# Varying a helical minibinder against a Pseudomonas short-chain dehydrogenase

A lone tyrosine was the only aromatic residue in the site studied here, a mostly helical surface of leucines, alanines and charged side chains. The target was a short-chain dehydrogenase from Pseudomonas, possibly just one domain of it. Every structure and outcome below reflects a computed prediction of the interface, and none was measured in a laboratory.

Target sequence: MPDMIPLTTLSQPHEDVLYVNLQAPVDHLMGTAERRLESLSVLLRLLEDSADEMPMPLGVARLSASLAPLLEEARQLYELAERKARQVQAGA

Starting binder, 93 residues: SSKEIKKVFKKAMKEFKKAKTSKDKLKAYIKYLRFVLKEAEDDDDDDDEEEEVLGKLGKAAKSAKDKAGVYFVSLQFRVVSAIFARRRVRRRR

This is the structural model for those sequences.
């Protein structure tokens, strides 16, 4: 039975397209989450450097909506990696 | 560490509320998010502190009076949650 969990609904409007593969090693789950946090860090640095030139008067709301899926994916991946790591240690 | 995250959150909310323009609110928002991400590299033991920090953020999100404040606190909650989840995985390895 494949251990597949749908990716957060912040990243997809329905739960039947994108999945996290829990058969992947903990390191792969963590690396995927880390890439998302690294992307967030790069984006935030670029935005801080260009803050005076920000478009749109609703910057906080639109920025939050754009970043929330990235953060929730990272959080979900880390949480699943923790669950898998706990199960592997208990099963070993 | 988690103590620094709580301290900086209080400071950031104060700066965010004091900011008079949308641009200054955005600057405060970005500055705090970057700080939290950098502080997350600290390997402190945070189990009890995680529940306290997340509880305060959840309470602040429910009590926020405007949409910008809700977005600010909600995204902070997600950042802190992701960081603590990463720390828990790293400790088990």
């Amino acid at each position: 039975m494949p251990d597949m969990i749908p990716l957060t609904t912040l990243s997809q409007p329905h739960e039947d397209v994108l999945y996290v593969n829990l058969q992947a090693p903990v390191d792969h789950l963590m690396g995927t989450a880390e890439r998302r946090l690294e992307s967030l860090s790069v984006l935030l640095r670029l935005l801080e450097d260009s803050a005076d030139e920000m478009p749109m008067p609703l910057g906080v709301a639109r920025l939050s909506a754009s970043l929330a899926p990235l953060l929730e994916e990272a959080r979900q991946l880390y949480e699943l990696a923790e669950r898998k790591a706990r199960q592997v240690q208990a099963g070993a | 560490s988690s103590k620094e995250i709580k301290k900086v959150f209080k400071k950031a909310m104060k700066e965010f509320k004091k900011a008079k323009t949308s641009k200054d609110k955005l600057k405060a928002y970005i500055k705090y998010l970057r700080f939290v991400l950098k502080e997350a590299e600290d390997d402190d033991d945070d189990d009890d502190e995680e529940e306290e920090v997340l509880g305060k953020l959840g309470k602040a999100a429910k009590s926020a009076k405007d949409k910008a404040g809700v977005y600010f606190v909600s995204l902070q909650f997600r950042v802190v949650s992701a960081i603590f989840a990463r720390r828990r995985v790293r400790r088990r390895r």

The binder met the target mainly through its second and fourth helices. Helix 2 lay against target Leu44, Glu48, Asp52 and Val60, while helix 4 ran from target Ser64 past the tyrosine, Tyr78, to Glu82. Each variant was made from, and compared with, the best binder so far, called the parent sequence. All changes were to the binder.

## Ala82 to Met

Changing Ala82 to Met in helix 4 left predicted binding essentially unchanged. Alanine had touched target Arg75, and the longer methionine also reached Leu37, Ala74 and Tyr78. Binder Arg86 gained a hydrogen bond to target Tyr78, but binder Arg90 lost its salt bridge to target Glu34. These effects may have cancelled, and the change was not kept.

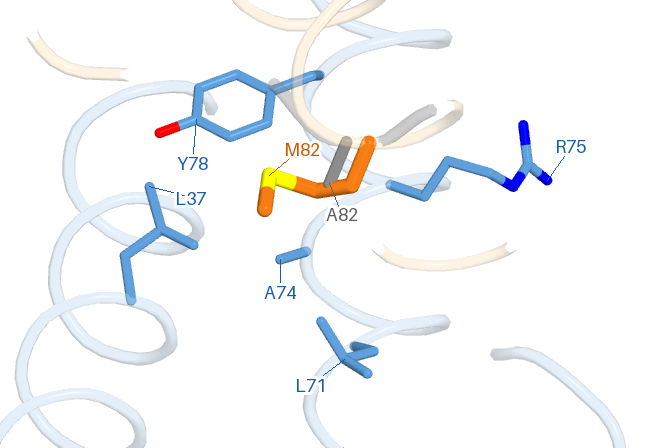
Ala82 to Met, with the old side chain gray, the new one orange, and target Leu37, Leu71, Ala74, Arg75 and Tyr78 blue. The close-ups each come from a single predicted structure, whose polar contacts are dashed; the description keeps to bonds found in a majority of the models.

## Ala82 to Val, Ala85 to Pro and Val89 to Leu

Together, Ala82 to Val, Ala85 to Pro and Val89 to Leu were expected to reduce affinity greatly. These helix 4 positions had covered target Arg75, Tyr78 and their neighbours, but the variant could not be placed reliably. Proline lacks the backbone hydrogen a helix needs, making it a plausible but unproven cause. The parent sequence stood.

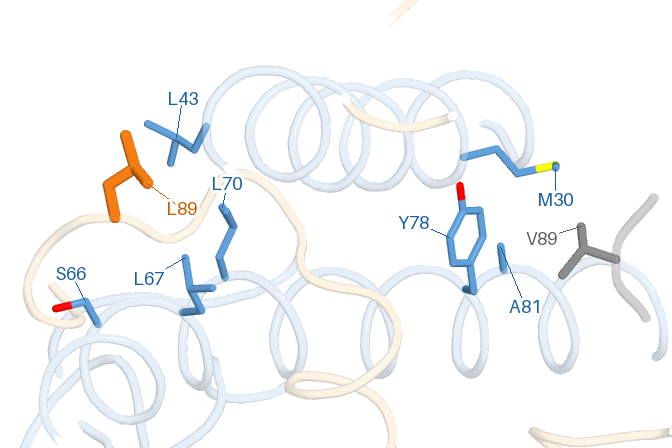
Val89 to Leu, overlaid on the parent's pose, with target residues including Met30, Tyr78 and Ala81.

## Phe35 to Lys

Predicted binding was improved when Phe35 in helix 2 became Lys. Neither side chain made lasting contact with the target, so the contacts did not explain the gain. Lysine may simply have suited the binder's own surface or fold better. This variant became the parent sequence.

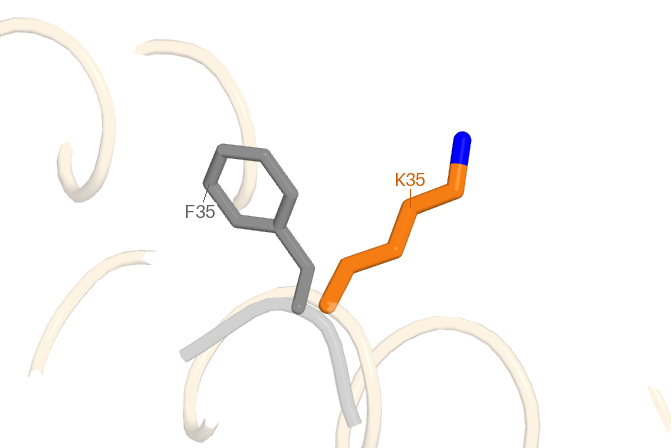
Phe35 to Lys, with no target residue near enough to draw.

## Phe72 to Tyr and Ala85 to Leu

With Phe72 to Tyr and Ala85 to Leu, both in helix 4, the design was expected to be a much weaker binder. Phe72 had only grazed target Val60, and Ala85 had lightly brushed target Arg75, Tyr78 and Glu79. No dependable complex emerged afterwards. There may have been too little room for an added hydroxyl or a bulkier side chain, and both changes were dropped.

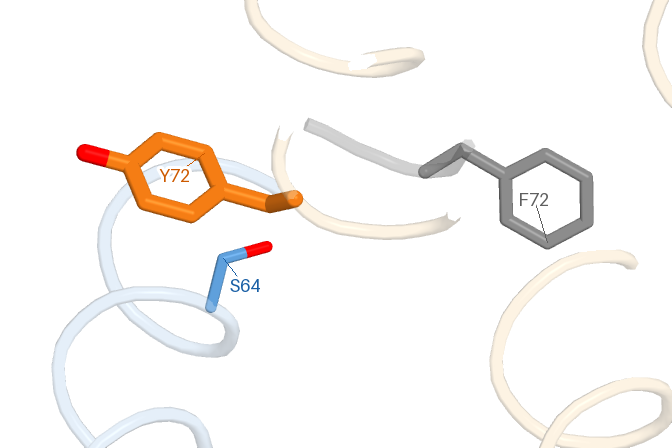
Phe72 to Tyr, overlaid on the parent's pose, beside target Ser64.

## Arg78 to Leu

Arg78 to Leu, in helix 4, made little difference to predicted affinity. Leucine kept arginine's contacts with target Ala68 and Leu71 but gave up the salt bridge to Glu72, while binder Leu75 gained contact with target Ser64. The nonpolar part of the side chain seemed sufficient here. The parent sequence kept its arginine.

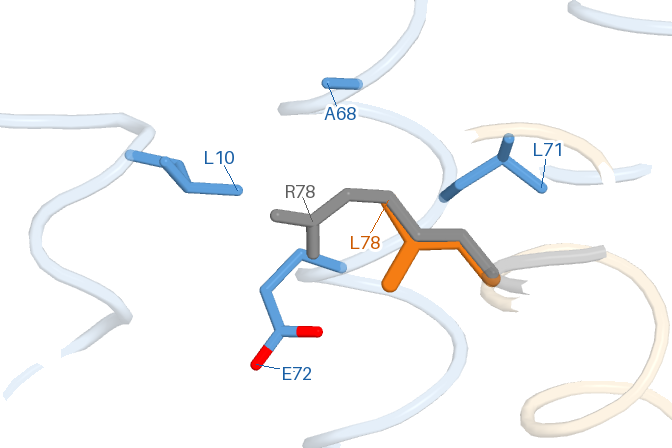
Arg78 to Leu among target Leu10, Ala68, Leu71 and Glu72.

## Phe16 to Leu, Leu33 to Arg and Arg78 to Asn

Predicted affinity was far lower after Phe16 to Leu, Leu33 to Arg and Arg78 to Asn. Phe16, in helix 1, had skimmed target Val60, Leu33 in helix 2 had rested on target Leu44, and Arg78 had paired with target Glu72. The variant's placement was too uncertain to assign contacts. Putting a charge against Leu44 was a likely cost, although the short, polar asparagine could also have weakened packing. None was retained.

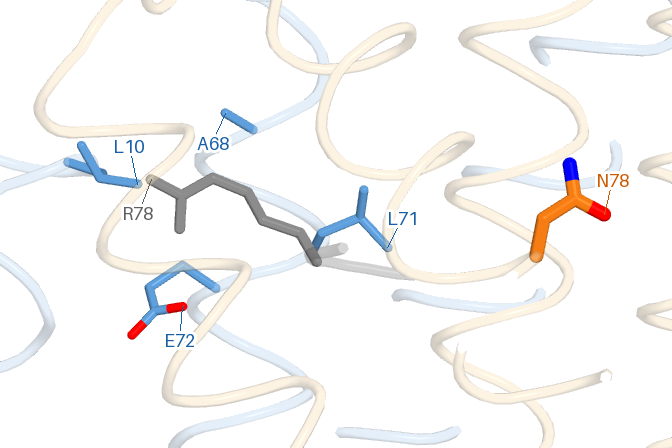
Arg78 to Asn, overlaid on the parent's pose, with target Leu10, Ala68, Leu71 and Glu72.

## Arg78 to Leu and Arg92 to Ala

Pairing Arg78 to Leu with Arg92 to Ala was expected to enhance affinity. At the end of helix 4, Arg92 had formed a salt bridge with target Glu82 and a hydrogen bond with Gln89, but it also sat near the target's positively charged Arg86. Alanine gave up those bonds and touched that arginine without repulsion. Binder Arg93 gained contact with target Val26, and binder Leu75 with target Ser64.

Position 78 again lost its bridge to target Glu72. Since that change alone had been neutral in the same parent sequence, relief of repulsion at position 92 was the likelier explanation. Both changes were carried forward.

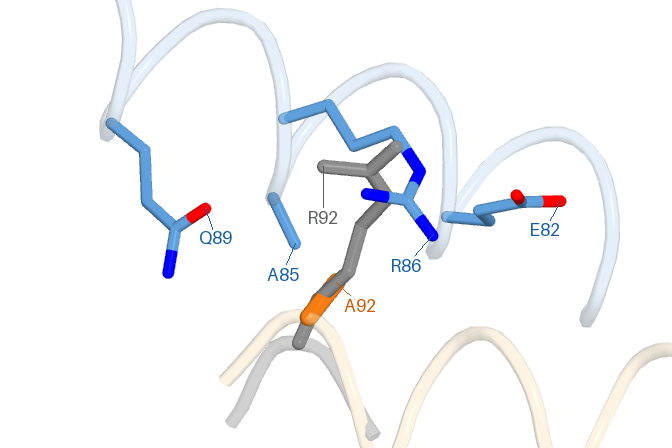
Arg92 to Ala beside target Glu82, Ala85, Arg86 and Gln89.

## Ser22 to Glu

Predicted binding stayed about the same with Ser22 to Glu, early in helix 2. Serine had made no consistent contact, and glutamate only just reached target Gly59 and Val60. So light a touch at the rim probably added little, and the change was set aside.

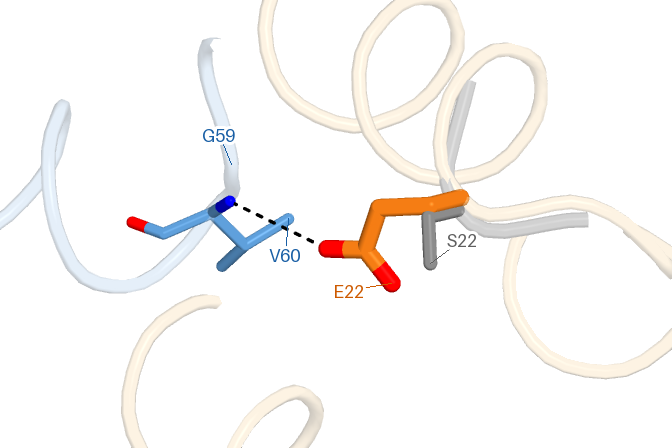
Ser22 to Glu near target Gly59 and Val60.

## Lys27 to Ile and Ile30 to Leu

Lys27 to Ile and Ile30 to Leu, both in helix 2, reduced predicted binding. Lys27 had lain against target Ala51 and formed a salt bridge with Asp52, whereas isoleucine hardly met either. Leu30 kept the contacts with target Leu47, Glu48 and Leu63. Further away, binder Tyr71 lost contact with target Val60, and binder Leu75 with target Ser64. The missing charge pair was a reasonable suspect, though the changes were not separated. Neither was kept.

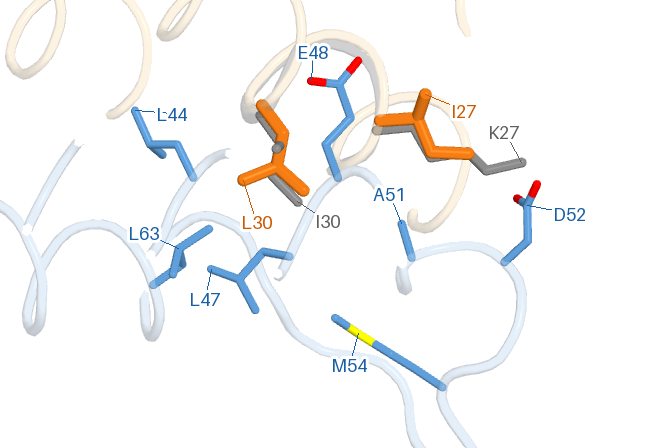
Lys27 to Ile and Ile30 to Leu, with target residues including Leu47, Glu48, Ala51, Asp52 and Leu63.

## Ala68 to Asn

Replacing Ala68 with Asn in helix 4 was expected to leave affinity much as it was. Both side chains rested on target Val60. A new salt bridge between binder Arg88 and target Glu79 brought no evident benefit, so the parent sequence remained.

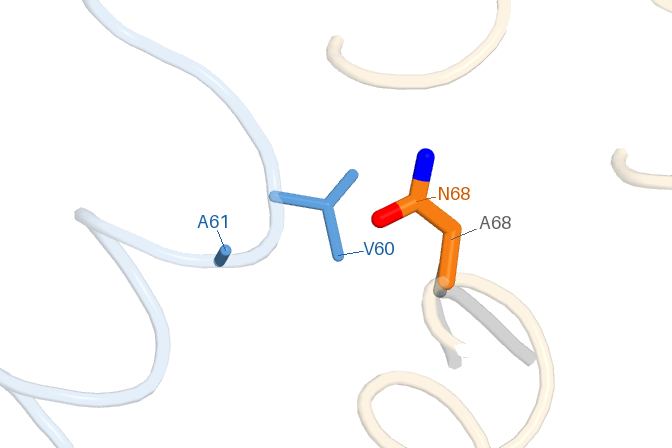
Ala68 to Asn next to target Val60 and Ala61.

## Ile30 to Leu, Ala82 to Tyr and Ala92 to Phe

The combination of Ile30 to Leu, Ala82 to Tyr and Ala92 to Phe sharply lowered predicted affinity. Ile30 had contacted target Leu47, Glu48 and Leu63, and the alanines had faced target Arg75 and Arg86. The variant had no trustworthy bound arrangement. Rigid aromatic rings may have crowded the interface, even though flexible methionine had fitted at position 82. All three changes were discarded.

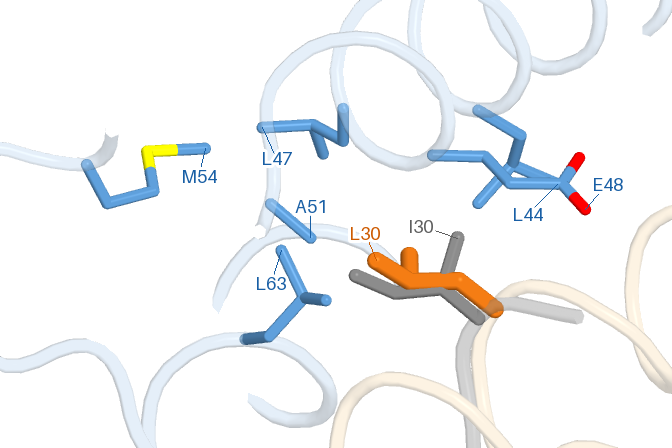
Ile30 to Leu, with target residues including Leu44, Leu47, Glu48 and Leu63.

## Ile30 to Val, Leu75 to Ser and Leu78 to Arg

A variant carrying Ile30 to Val, Leu75 to Ser and Leu78 to Arg was expected to be a stronger binder. Val30 still met target Leu47 and Glu48 but exchanged Leu63 for Leu44. In helix 4, Leu75 had covered target Ser64, Leu67 and Ala68, whereas serine made a hydrogen bond to Ser64. The restored Arg78 recovered its bridge to target Glu72.

Meanwhile, binder Tyr29 lost its hydrogen bond to target Ser64, and binder Tyr71 and Ser81 lost contact with target Val60 and Arg75, respectively. Smaller side chains and new polar pairings may have let the helices settle better, but no single change could be credited. This became the parent sequence.

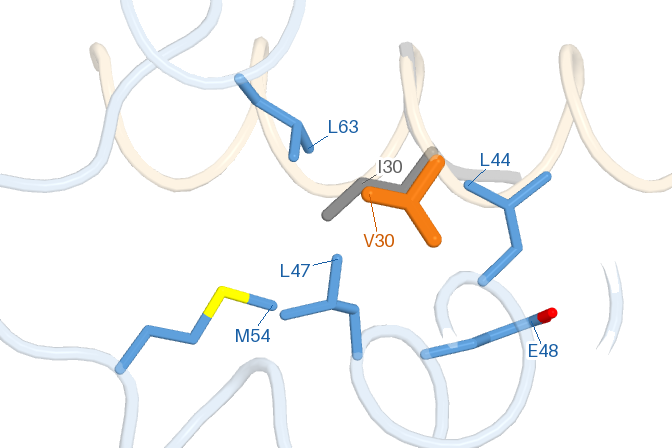
Ile30 to Val among target Leu44, Leu47, Glu48, Met54 and Leu63.

## Arg34 to Tyr, Arg86 to Leu and Arg88 to Ala

Predicted binding was greatly reduced by Arg34 to Tyr in helix 2 with Arg86 to Leu and Arg88 to Ala in helix 4. These arginines had formed salt bridges with target Glu48, Glu34 and Glu82, respectively. None of their replacements held a stable contact, the binder shifted, and its Val89 left target Tyr78. The charge pairs had probably helped keep the helices aligned. The variant was not pursued.

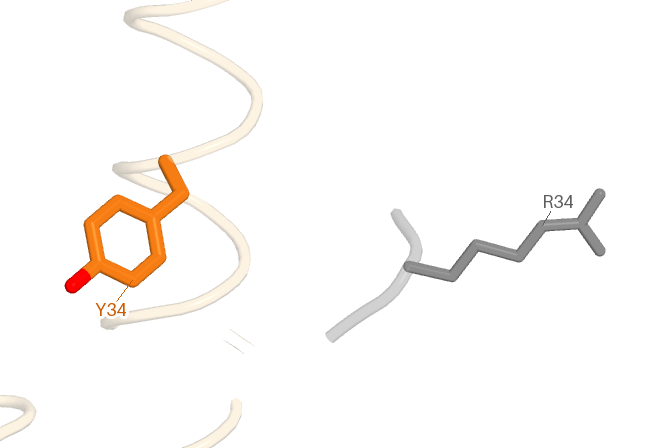
Arg34 to Tyr, with the parent overlaid on the new pose and no target residue close enough to draw.

## Arg88 to Glu

On its own, Arg88 to Glu was expected to reduce affinity severely. Arginine had leaned on target Glu82 and formed a salt bridge with it, and the glutamate variant could not be positioned with confidence. Repulsion between the acids was the natural inference, although this did not show what a neutral residue would cost. Arg88 stayed.

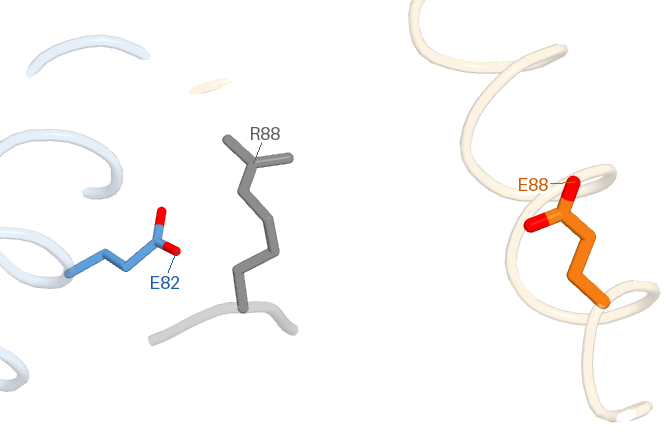
Arg88 to Glu, overlaid on the parent's pose, with target Glu82.

## Arg34 to Lys, Arg86 to Tyr and Val89 to Phe

Arg34 to Lys, Arg86 to Tyr and Val89 to Phe gave a much lower predicted affinity. Lys34 preserved the bridge to target Glu48. Tyr86 touched target Met30 and Tyr78 but lost the bridge to Glu34. Phe89 reached target Val26 and Ala85 while leaving Tyr78, and binder Arg93 lost contact with target Val26 and Met30. The added aromatic surface apparently did not make up for what it displaced, and the parent sequence was retained.

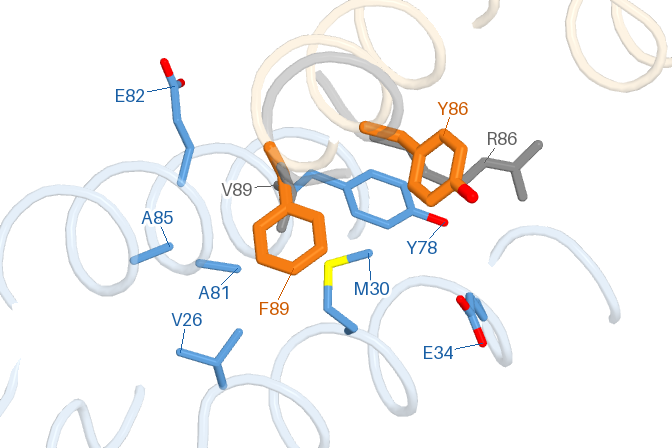
Arg86 to Tyr and Val89 to Phe, with target residues including Val26, Met30, Glu34 and Tyr78.

## Ser22 to Glu, Arg34 to Lys and Glu41 to Asp

Predicted binding was about unchanged after Ser22 to Glu, Arg34 to Lys and Glu41 to Asp, all in helix 2. Unlike serine, Glu22 met target Gly59 and made a hydrogen bond to the backbone of Val60. Lys34 kept target Leu44 and the Glu48 bridge but no longer touched Arg45, and position 41 had no regular partner either way. Lysine's apparent tolerance here suggested that the previous loss arose at binder position 86 or 89. These changes were not adopted.

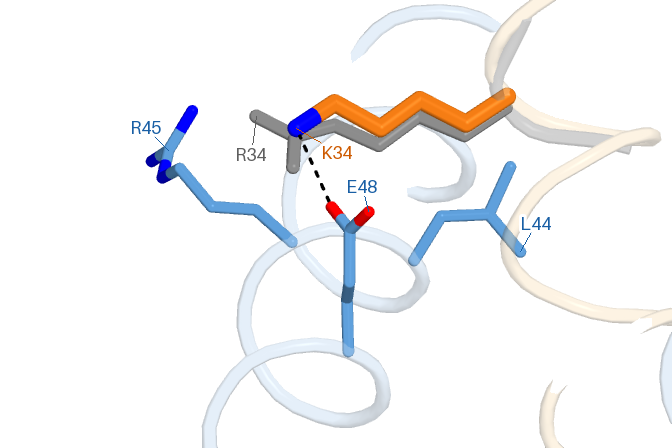
Arg34 to Lys beside target Leu44, Arg45 and Glu48.

## The final design and what the target favors

The best design was the variant that introduced Val30 and Ser75 and restored Arg78. It differed from the start by Ile30 to Val, Phe35 to Lys, Leu75 to Ser and Arg92 to Ala, and its predicted affinity was far higher.

Final binder: SSKEIKKVFKKAMKEFKKAKTSKDKLKAYVKYLRKVLKEAEDDDDDDDEEEEVLGKLGKAAKSAKDKAGVYFVSSQFRVVSAIFARRRVRRAR

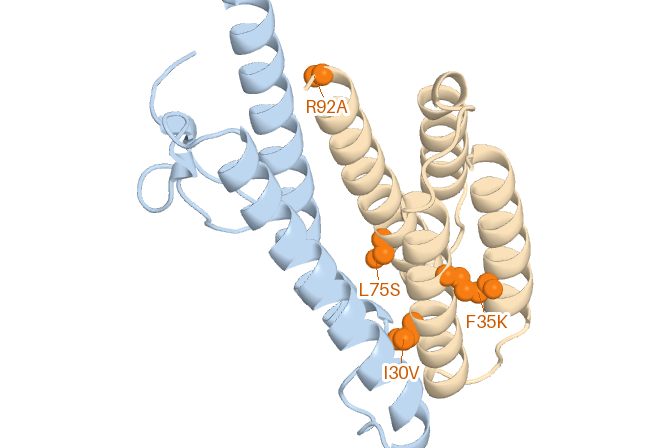
The final complex, with the target pale blue, the binder pale orange and side chains that differ from the start as orange spheres.

The predictions favored positive binder residues opposite the target's acids. The clearest case was Arg88 against target Glu82. Combined changes also supported binder Arg86 against Glu34, Lys27 against Asp52, and arginine or lysine at position 34 against Glu48. Binder position 78 accepted arginine or leucine, while position 92, beside target Arg86, appeared to prefer alanine to another positive charge.

Between these pairs, the favored designs used aliphatic side chains: binder Val30 and Leu33 on target Leu44, and binder Ala85 and Val89 on target Tyr78. The best also placed binder Ser75 opposite target Ser64 and had lysine at position 35, outside the interface.

The predictions argued most directly against an acid at binder position 88. With less certainty, because the changes came in groups, they also disfavored removing several salt bridges at once, a charge at position 33, proline or leucine at 85, and aromatic rings at 82, 86, 89 or 92.